The starting design is a nanobody (VHH) modelled against a type 12 methyltransferase from Hymenobacteraceae, possibly a single domain of that protein.

Target sequence: MTSSSATSDPLGRALTAYLRGDKSATLTVHTNVSEDEPLPASYFFRSLWEMPDLERRALEECQGRVLDLGAGAGAHALELQNRGFSVRALDVSAGAVQVMHERGVREVAHHNLFDIPATGEQFDTILMLMNGLGLVGTLEGLARFLKHARGFLAPGGQILATSSDVAYLYEDEEGALLIDLNGPYYGEIEYAMTYEGEMGTPFQWLFVEASILQDYAEEAGYELEIVAEDEQQQYLARLTLSAGAHDVNQ

Starting nanobody: EVQLLESGGGEVQPGGSLRLSCAASRPTFRKNTMSWYRQAPGKQREWVSTIFYSSATKYAESVKGRFTISRDNAKNTLYLQMSSLRAEDTAVYYCARGNPWIWSVKSDKGVSVWGQGTLVTVKP

This is the structural model for those sequences.
Amino acid sequence: MTSSSATSDPLGRALTAYLRGDKSATLTVHTNVSEDEPLPASYFFRSLWEMPDLERRALEECQGRVLDLGAGAGAHALELQNRGFSVRALDVSAGAVQVMHERGVREVAHHNLFDIPATGEQFDTILMLMNGLGLVGTLEGLARFLKHARGFLAPGGQILATSSDVAYLYEDEEGALLIDLNGPYYGEIEYAMTYEGEMGTPFQWLFVEASILQDYAEEAGYELEIVAEDEQQQYLARLTLSAGAHDVNQ
Amino acid sequence: EVQLLESGGGEVQPGGSLRLSCAASRPTFRKNTMSWYRQAPGKQREWVSTIFYSSATKYAESVKGRFTISRDNAKNTLYLQMSSLRAEDTAVYYCARGNPWIWSVKSDKGVSVWGQGTLVTVKP
Repeated sequence: MTSSSATSDPLGRALTAYLRGDKSATLTVHTNVSEDEPLPASYFFRSLWEMPDLERRALEECQGRVLDLGAGAGAHALELQNRGFSVRALDVSAGAVQVMHERGVREVAHHNLFDIPATGEQFDTILMLMNGLGLVGTLEGLARFLKHARGFLAPGGQILATSSDVAYLYEDEEGALLIDLNGPYYGEIEYAMTYEGEMGTPFQWLFVEASILQDYAEEAGYELEIVAEDEQQQYLARLTLSAGAHDVNQ
Repeated sequence: EVQLLESGGGEVQPGGSLRLSCAASRPTFRKNTMSWYRQAPGKQREWVSTIFYSSATKYAESVKGRFTISRDNAKNTLYLQMSSLRAEDTAVYYCARGNPWIWSVKSDKGVSVWGQGTLVTVKP
């Protein structure tokens, strides 16, 4: 019996517990900008009608073969499959991947978005929901991802992603914004999750305001459309490669 | 940890008005969505109204035009002004703080903190 611990997968453990009947399974989310918050595993098992309007709109905008990045328990992937789409669902949590498989997601992969194999497979829609642009971690990660995605975005394909401006999380009790202009971009938030007392490895999650996303999209050769916004400053963005942006010699 | 405590419930005649209050034990409203839910006897808890950190508001169709949600951030208090009350408004009303990392206003899966509830009875 070994005495050392491996890095835990609190998300995967919570999702598994829920699938096996513990409908009260709950993670704790820790960040550098908020108090600890409960995150019920049931949230990842939402039906279509429980989804926010932006997510439902994103599903309506999907076209062709879909790559669902950070697919969690597969709520979006399952809905797309029910609509007849070919969907590959990807997550870094081995437990989430297993949960999706057990729920009937037909194509599931255990990969980091930067480690997607160069098989030549291309997708008409890359989907990044639930503030899913955050998977890139940082603004530097955003630039890397936009370049990387050219390798598996089909001609005429799109990235559909949600993100938010979270400057309000830095307000003090008087309403003044307390943002360190000499530090990292304020939307680069440090996260960790705990399940049943075991904490996973901390990670970065990016929340990016639309104007900054516009700048990074232009630099990487994409056109940006804001498809919709909600009352919480969350937006659904569509990114498509510009006509002259297909990099012929990179 | 923030705690939420509702008050202002009671008995009222049809067509009457009540104002519910929800006191938070510490500042929470600037950074979080705040909502009212209600649960009639024998029924599932249902969403009533939400106010966002931006002060935008949303209402369930059954209460539009009759209920007004508001907040006072300095007093850490959320309000529900109810008017033109009907028998079907009889319920326990719950104050709820949304999880800042969950964007779902129609489902209680996005609630991170619940109050204990206050009973509103509209006489037949």

Numbering is sequential along each chain, with no antibody scheme. In CDR1, Arg30 and Lys31 hydrogen-bond to the target backbone between Leu169 and Glu173, while CDR2 lies against target Glu231 to Gln233. In CDR3, Trp101 sits among target residues including Val33, Leu169, Tyr191 and Phe207, and Ile102 rests on target Leu39 and Tyr43.

All structures and outcomes here come from computation, not experiment. Each round mutates the template, meaning the best design so far, and is compared with it.

## Round 1: R26K/N32S

R26K/N32S leaves the ranking about level, so the template stays. Lysine preserves the salt bridge to target Glu35, and binder Asn32 has only a glancing contact with target Glu37 to lose. Binder Arg30 and Trp101 give up hydrogen bonds at no evident cost.

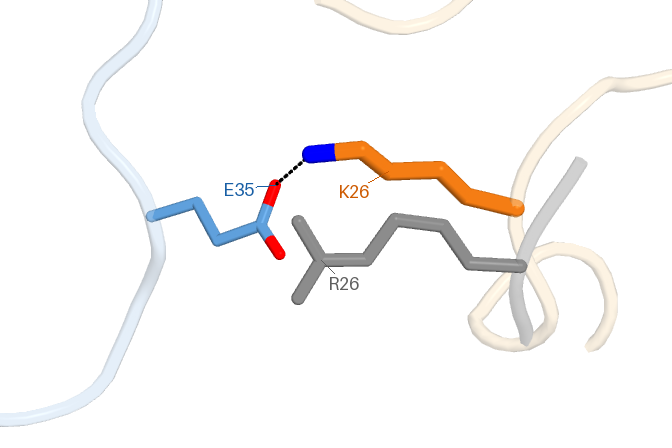
R26K beside target Glu35, with the old side chain gray, the new one orange and target residues blue. In every panel, a dashed line is a polar contact in that particular model; the discussion ignores those that don't recur across predictions.

## Round 2: R30K/N99T

R30K/N99T is predicted to impair binding and is dropped. In the template, Arg30 and Asn99 hydrogen-bond to the target backbone at Glu173 and Pro38, respectively. Shorter side chains may miss those partners, but the variant cannot be placed reliably, and neither mutation can be singled out.

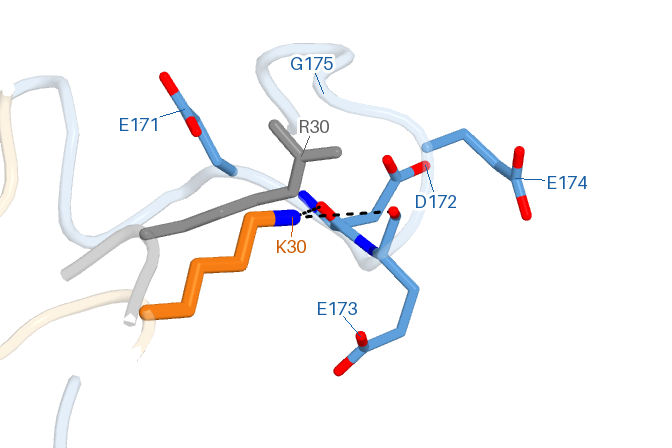
R30K beside the target loop from Glu171 to Gly175.

## Round 3: N32D

With N32D, the modelled interface deteriorates sharply, and the template is kept. Binder Asn32 only grazes target Glu37, so an aspartate there plausibly introduces charge repulsion. That remains an inference, since the variant has no dependable pose.

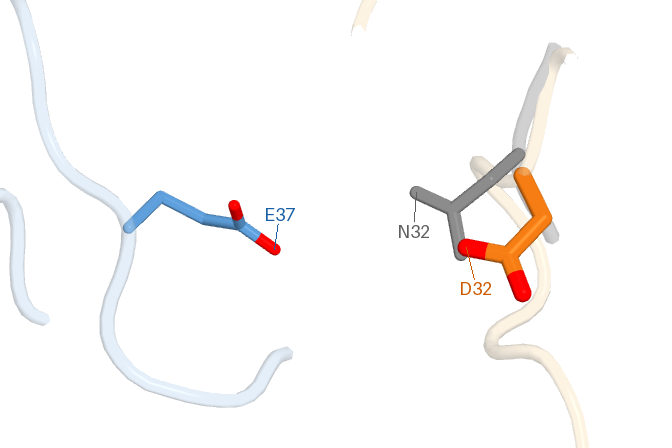
N32D near target Glu37, with the variant laid onto the template's pose.

## Round 4: P27W

The predicted effect of P27W is neutral, and it is not retained. Proline leans on target Glu173, whereas tryptophan merely brushes target Glu35. The large ring apparently finds little to bury itself against.

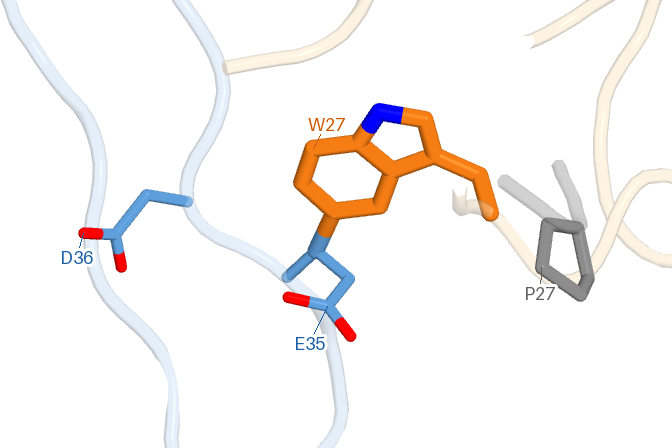
P27W near target Glu35 and Asp36, with the old binder laid onto the new pose.

## Round 5: Y53H/W103K

Y53H/W103K ranks far higher and becomes the template. His53 stays against target Tyr168 and Gln233 but leaves Gln232, while Lys103 keeps target Gln232 and Gln234 and loses Asn131.

These contact losses do not explain the gain. Smaller side chains may relieve crowding, and lysine may suit the generally acidic surface, but the credit belongs to the pair.

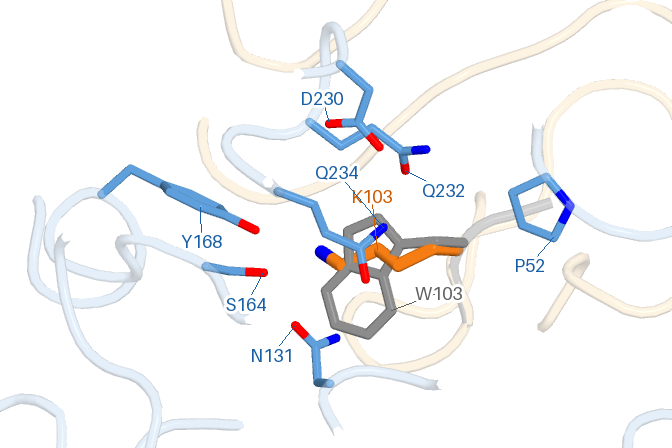
W103K among target residues including Asn131, Tyr168, Gln232 and Gln234.

## Round 6: P100L

The modelled interface improves with P100L, which is carried forward. Leucine keeps proline's contact with target Glu37 and also reaches Leu169, probably extending the hydrophobic patch around binder Trp101. Meanwhile, binder His53 trades its contact with target Gln233 for a hydrogen bond to Glu171.

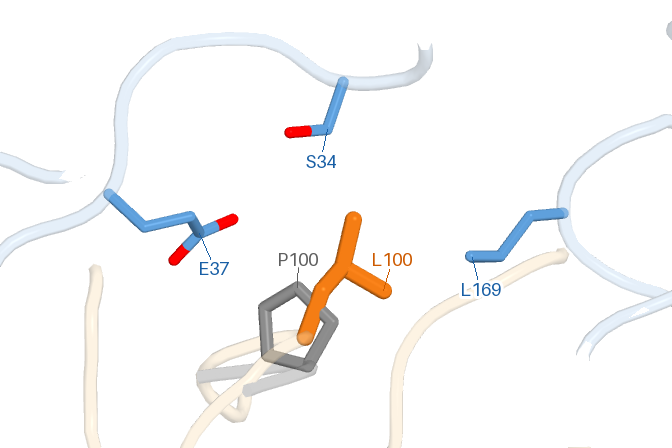
P100L with target Ser34, Glu37 and Leu169.

## Round 7: P27L

P27L makes no appreciable difference to the ranking, so proline stays. Leucine gives up target Glu173 without finding a lasting partner. The salt bridge from binder Arg26 to target Glu35 also disappears, suggesting that it is dispensable.

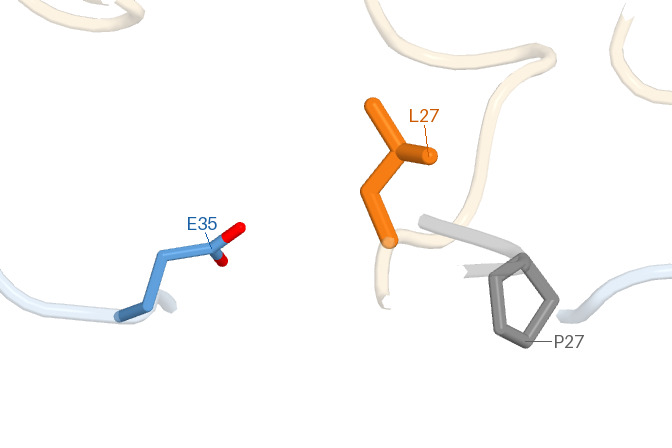
P27L near target Glu35, with the old binder laid onto the new pose.

## Round 8: W101F

W101F has a negative predicted effect and is set aside. Phenylalanine retains most of tryptophan's neighbours, including target Leu169, Tyr191 and Phe207, but loses Val33 and the hydrogen bond to Ser34. The smaller ring has no hydrogen-bond donor and probably fills the pocket less completely.

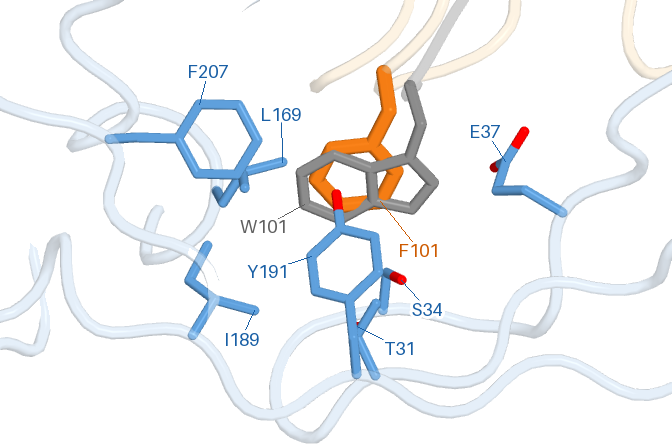
W101F among target residues including Ser34, Leu169, Tyr191 and Phe207.

## Round 9: R30G/S112F

R30G/S112F ranks far lower, leaving the template unchanged. Glycine removes Arg30's contacts with target Glu171, Glu174 and Gly175, along with its hydrogen bond to the Glu173 backbone. Binder Phe112 keeps target Pro38 and adds Pro40. Losing a positive side chain from that acidic loop is a likely cost, though the bulky phenylalanine may contribute.

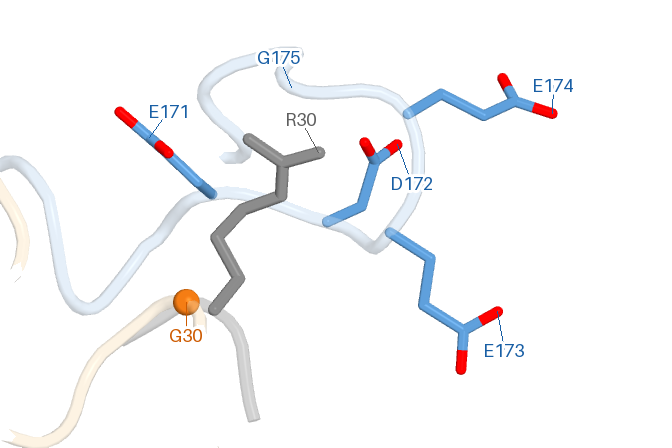
R30G beside target residues Glu171 to Gly175.

## Round 10: R30G/N32G

R30G/N32G is predicted to impair binding and is not kept. Binder position 30 again lets go of the acidic loop, now just skimming target Tyr168, and position 32 loses its faint contact with target Glu37. The shared R30G points toward arginine mattering, although the glycines could also make CDR1 too flexible.

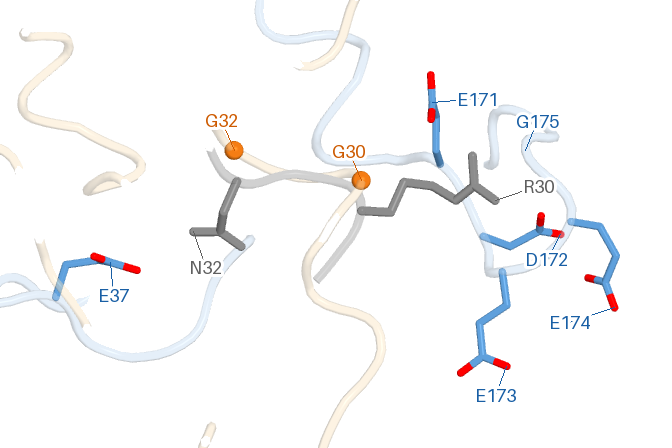
R30G/N32G with target Glu37 and Glu171 to Gly175.

## Round 11: T28I

T28I ranks alongside the template and does not replace it. Isoleucine sits more fully against target Glu35 than threonine does, while binder Lys31 loses its packing against target Glu171. A hydrophobic contact with a charged residue may simply be worth little.

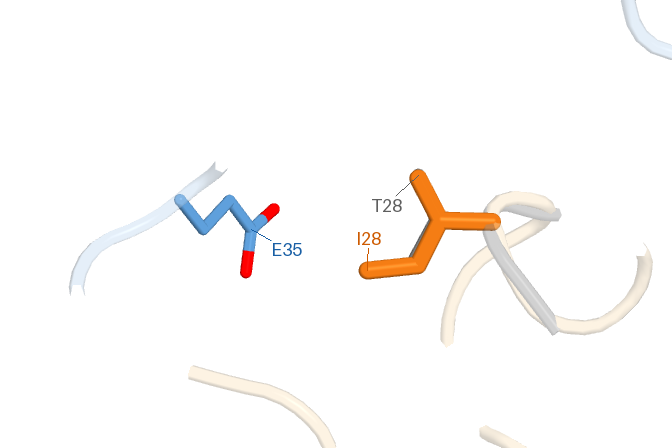
T28I next to target Glu35.

## Round 12: N99V/I102N

The predicted effect of N99V/I102N is strongly negative, and both mutations are discarded. Val99 meets target Leu39 and Tyr43 but cannot make asparagine's hydrogen bond to the Pro38 backbone. Asn102 keeps target Tyr43 and loses Leu39. The pair removes a hydrogen-bonding group and puts a polar one on a hydrophobic patch, and either could be responsible.

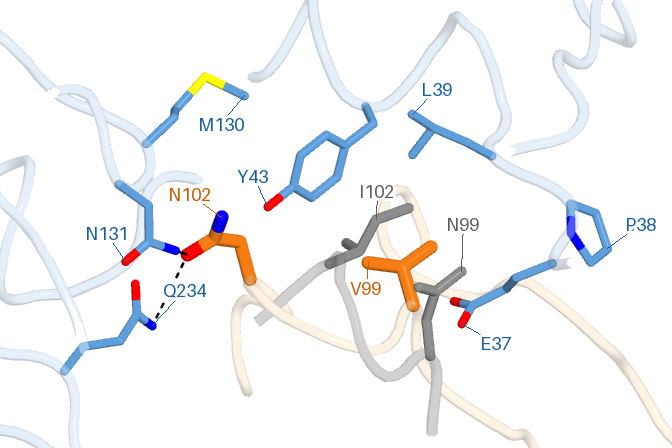
N99V/I102N with target residues including Glu37, Pro38, Leu39 and Tyr43.

## Round 13: W101Y/V111E

W101Y/V111E ranks much lower, so the template stands. Binder Trp101 normally fills the pocket by target Tyr191 and Phe207, whereas binder Val111 has no persistent target partner. Tyrosine may fit poorly, or glutamate may disturb CDR3 or repel the acidic target. Without a trustworthy pose, these possibilities cannot be separated.

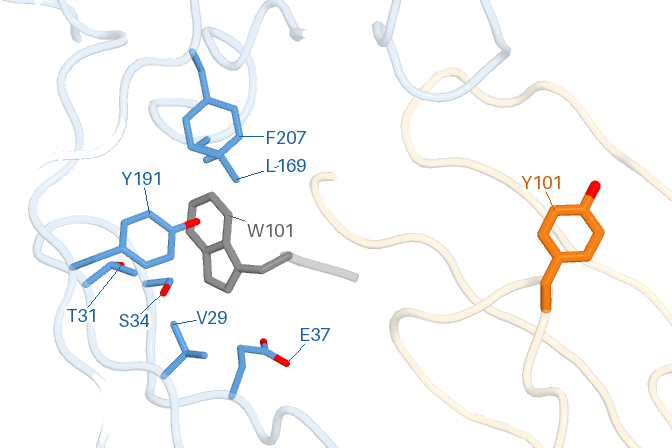
W101Y near target Leu169, Tyr191 and Phe207, with the variant laid onto the template's pose.

## Round 14: N32Y/S54T

N32Y/S54T is predicted to improve binding and becomes the template. Where serine made only marginal contact, Thr54 hydrogen-bonds to the backbone of target Glu231 and rests against Gln233. Neighbouring His53 gains a hydrogen bond to target Gln233 and contact with Gln232. Tyr32 only lightly touches target Glu35 and Glu37, so the contacts suggest a tighter CDR2, although neither mutation is tested alone.

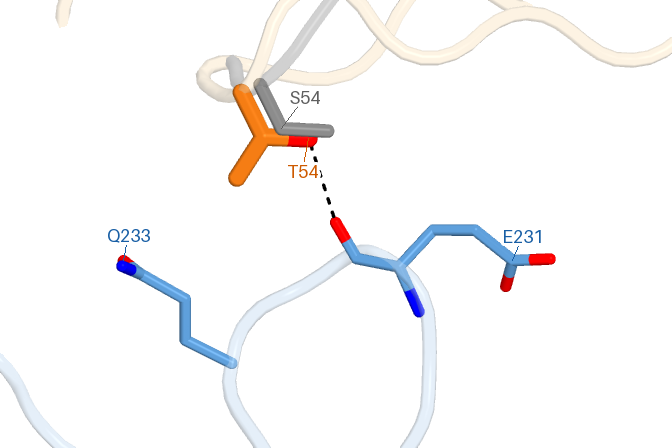
S54T with target Glu231 and Gln233.

## Round 15: R30S/W101F

The modelled interface deteriorates with R30S/W101F, which is dropped. Serine scarcely reaches target Glu171 and Asp172 and loses arginine's hydrogen bonds to that loop. Phenylalanine loses target Val29 and Val33. Since W101F already ranks lower by itself in round 8, serine's share is uncertain.

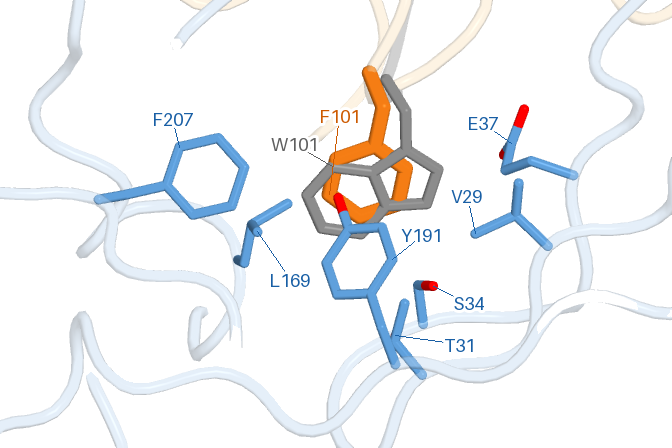
W101F with target residues including Val29, Leu169, Tyr191 and Phe207.

## Round 16: P27G/I102L

P27G/I102L leaves predicted binding essentially unchanged and is not adopted. Gly27 loses contact with target Glu173, while Leu102 covers target Leu39 and Tyr43 as isoleucine does. That patch seems to accept either aliphatic shape.

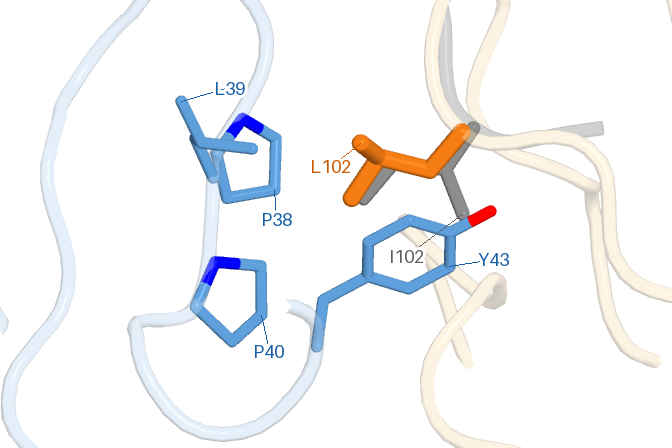
I102L beside target Pro38, Leu39, Pro40 and Tyr43.

## Round 17: P27F/K109D

P27F/K109D has a neutral predicted effect, and the template remains. Phe27 exchanges target Glu173 for a slight contact with Glu35. Asp109 loses lysine's salt bridge to target Glu50 but hydrogen-bonds to Ser42. Elsewhere, binder Arg97 gains a salt bridge to target Glu37 as other polar contacts disappear, so the changes may offset each other.

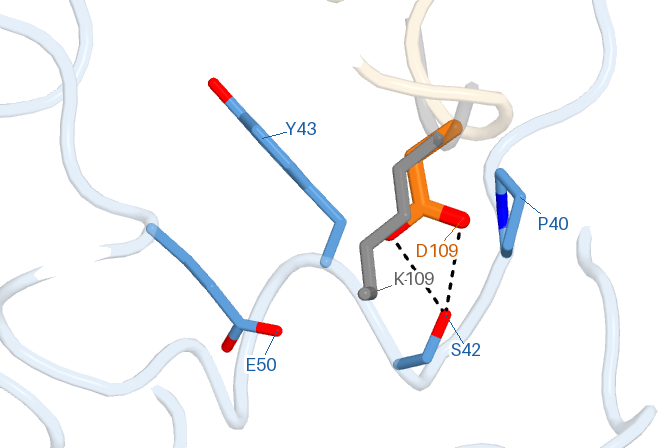
K109D with target Pro40, Ser42, Tyr43 and Glu50.

## The best design and what the predictions favor

The best design is the round 14 template, carrying N32Y/Y53H/S54T/P100L/W103K. It ranks far higher than the start, and its interface is predicted with confidence.

Final sequence: EVQLLESGGGEVQPGGSLRLSCAASRPTFRKYTMSWYRQAPGKQREWVSTIFHTSATKYAESVKGRFTISRDNAKNTLYLQMSSLRAEDTAVYYCARGNLWIKSVKSDKGVSVWGQGTLVTVKP

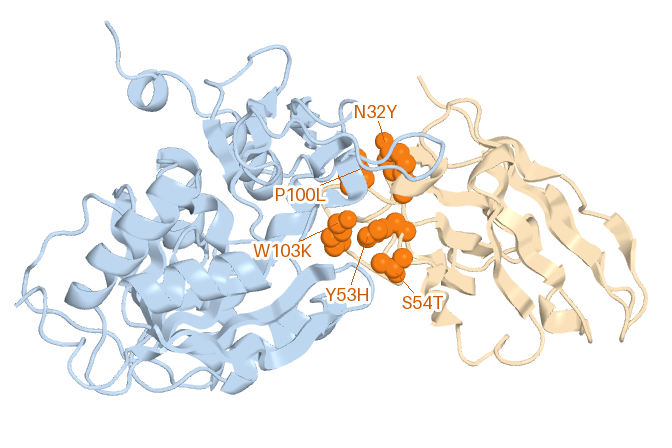
The whole final complex, with the target pale blue, the binder pale orange and side chains that differ from the start as orange spheres.

The predictions favor a hydrophobic centre in CDR3: tryptophan at 101 for the pocket lined by target Val29, Val33, Tyr191 and Phe207, leucine at 100 to reach target Leu169, and isoleucine or leucine at 102 over target Leu39 and Tyr43.

Around that centre, they favor side chains that hydrogen-bond to the target backbone: binder Arg30 to Asp172 and Glu173, binder Asn99 to Pro38, and binder Thr54 to Glu231. Binder His53 and Lys103 together are preferred to the larger aromatics near target Gln232. All of these polar preferences rest on paired mutations.

Binder position 27 tolerates varied side chains, and the substitutions tried at 26, 28 and 109 change little. The predictions argue against aspartate at binder position 32 and a smaller ring at 101 and, less directly, against replacing Arg30 or reversing the polar and hydrophobic roles of 99 and 102.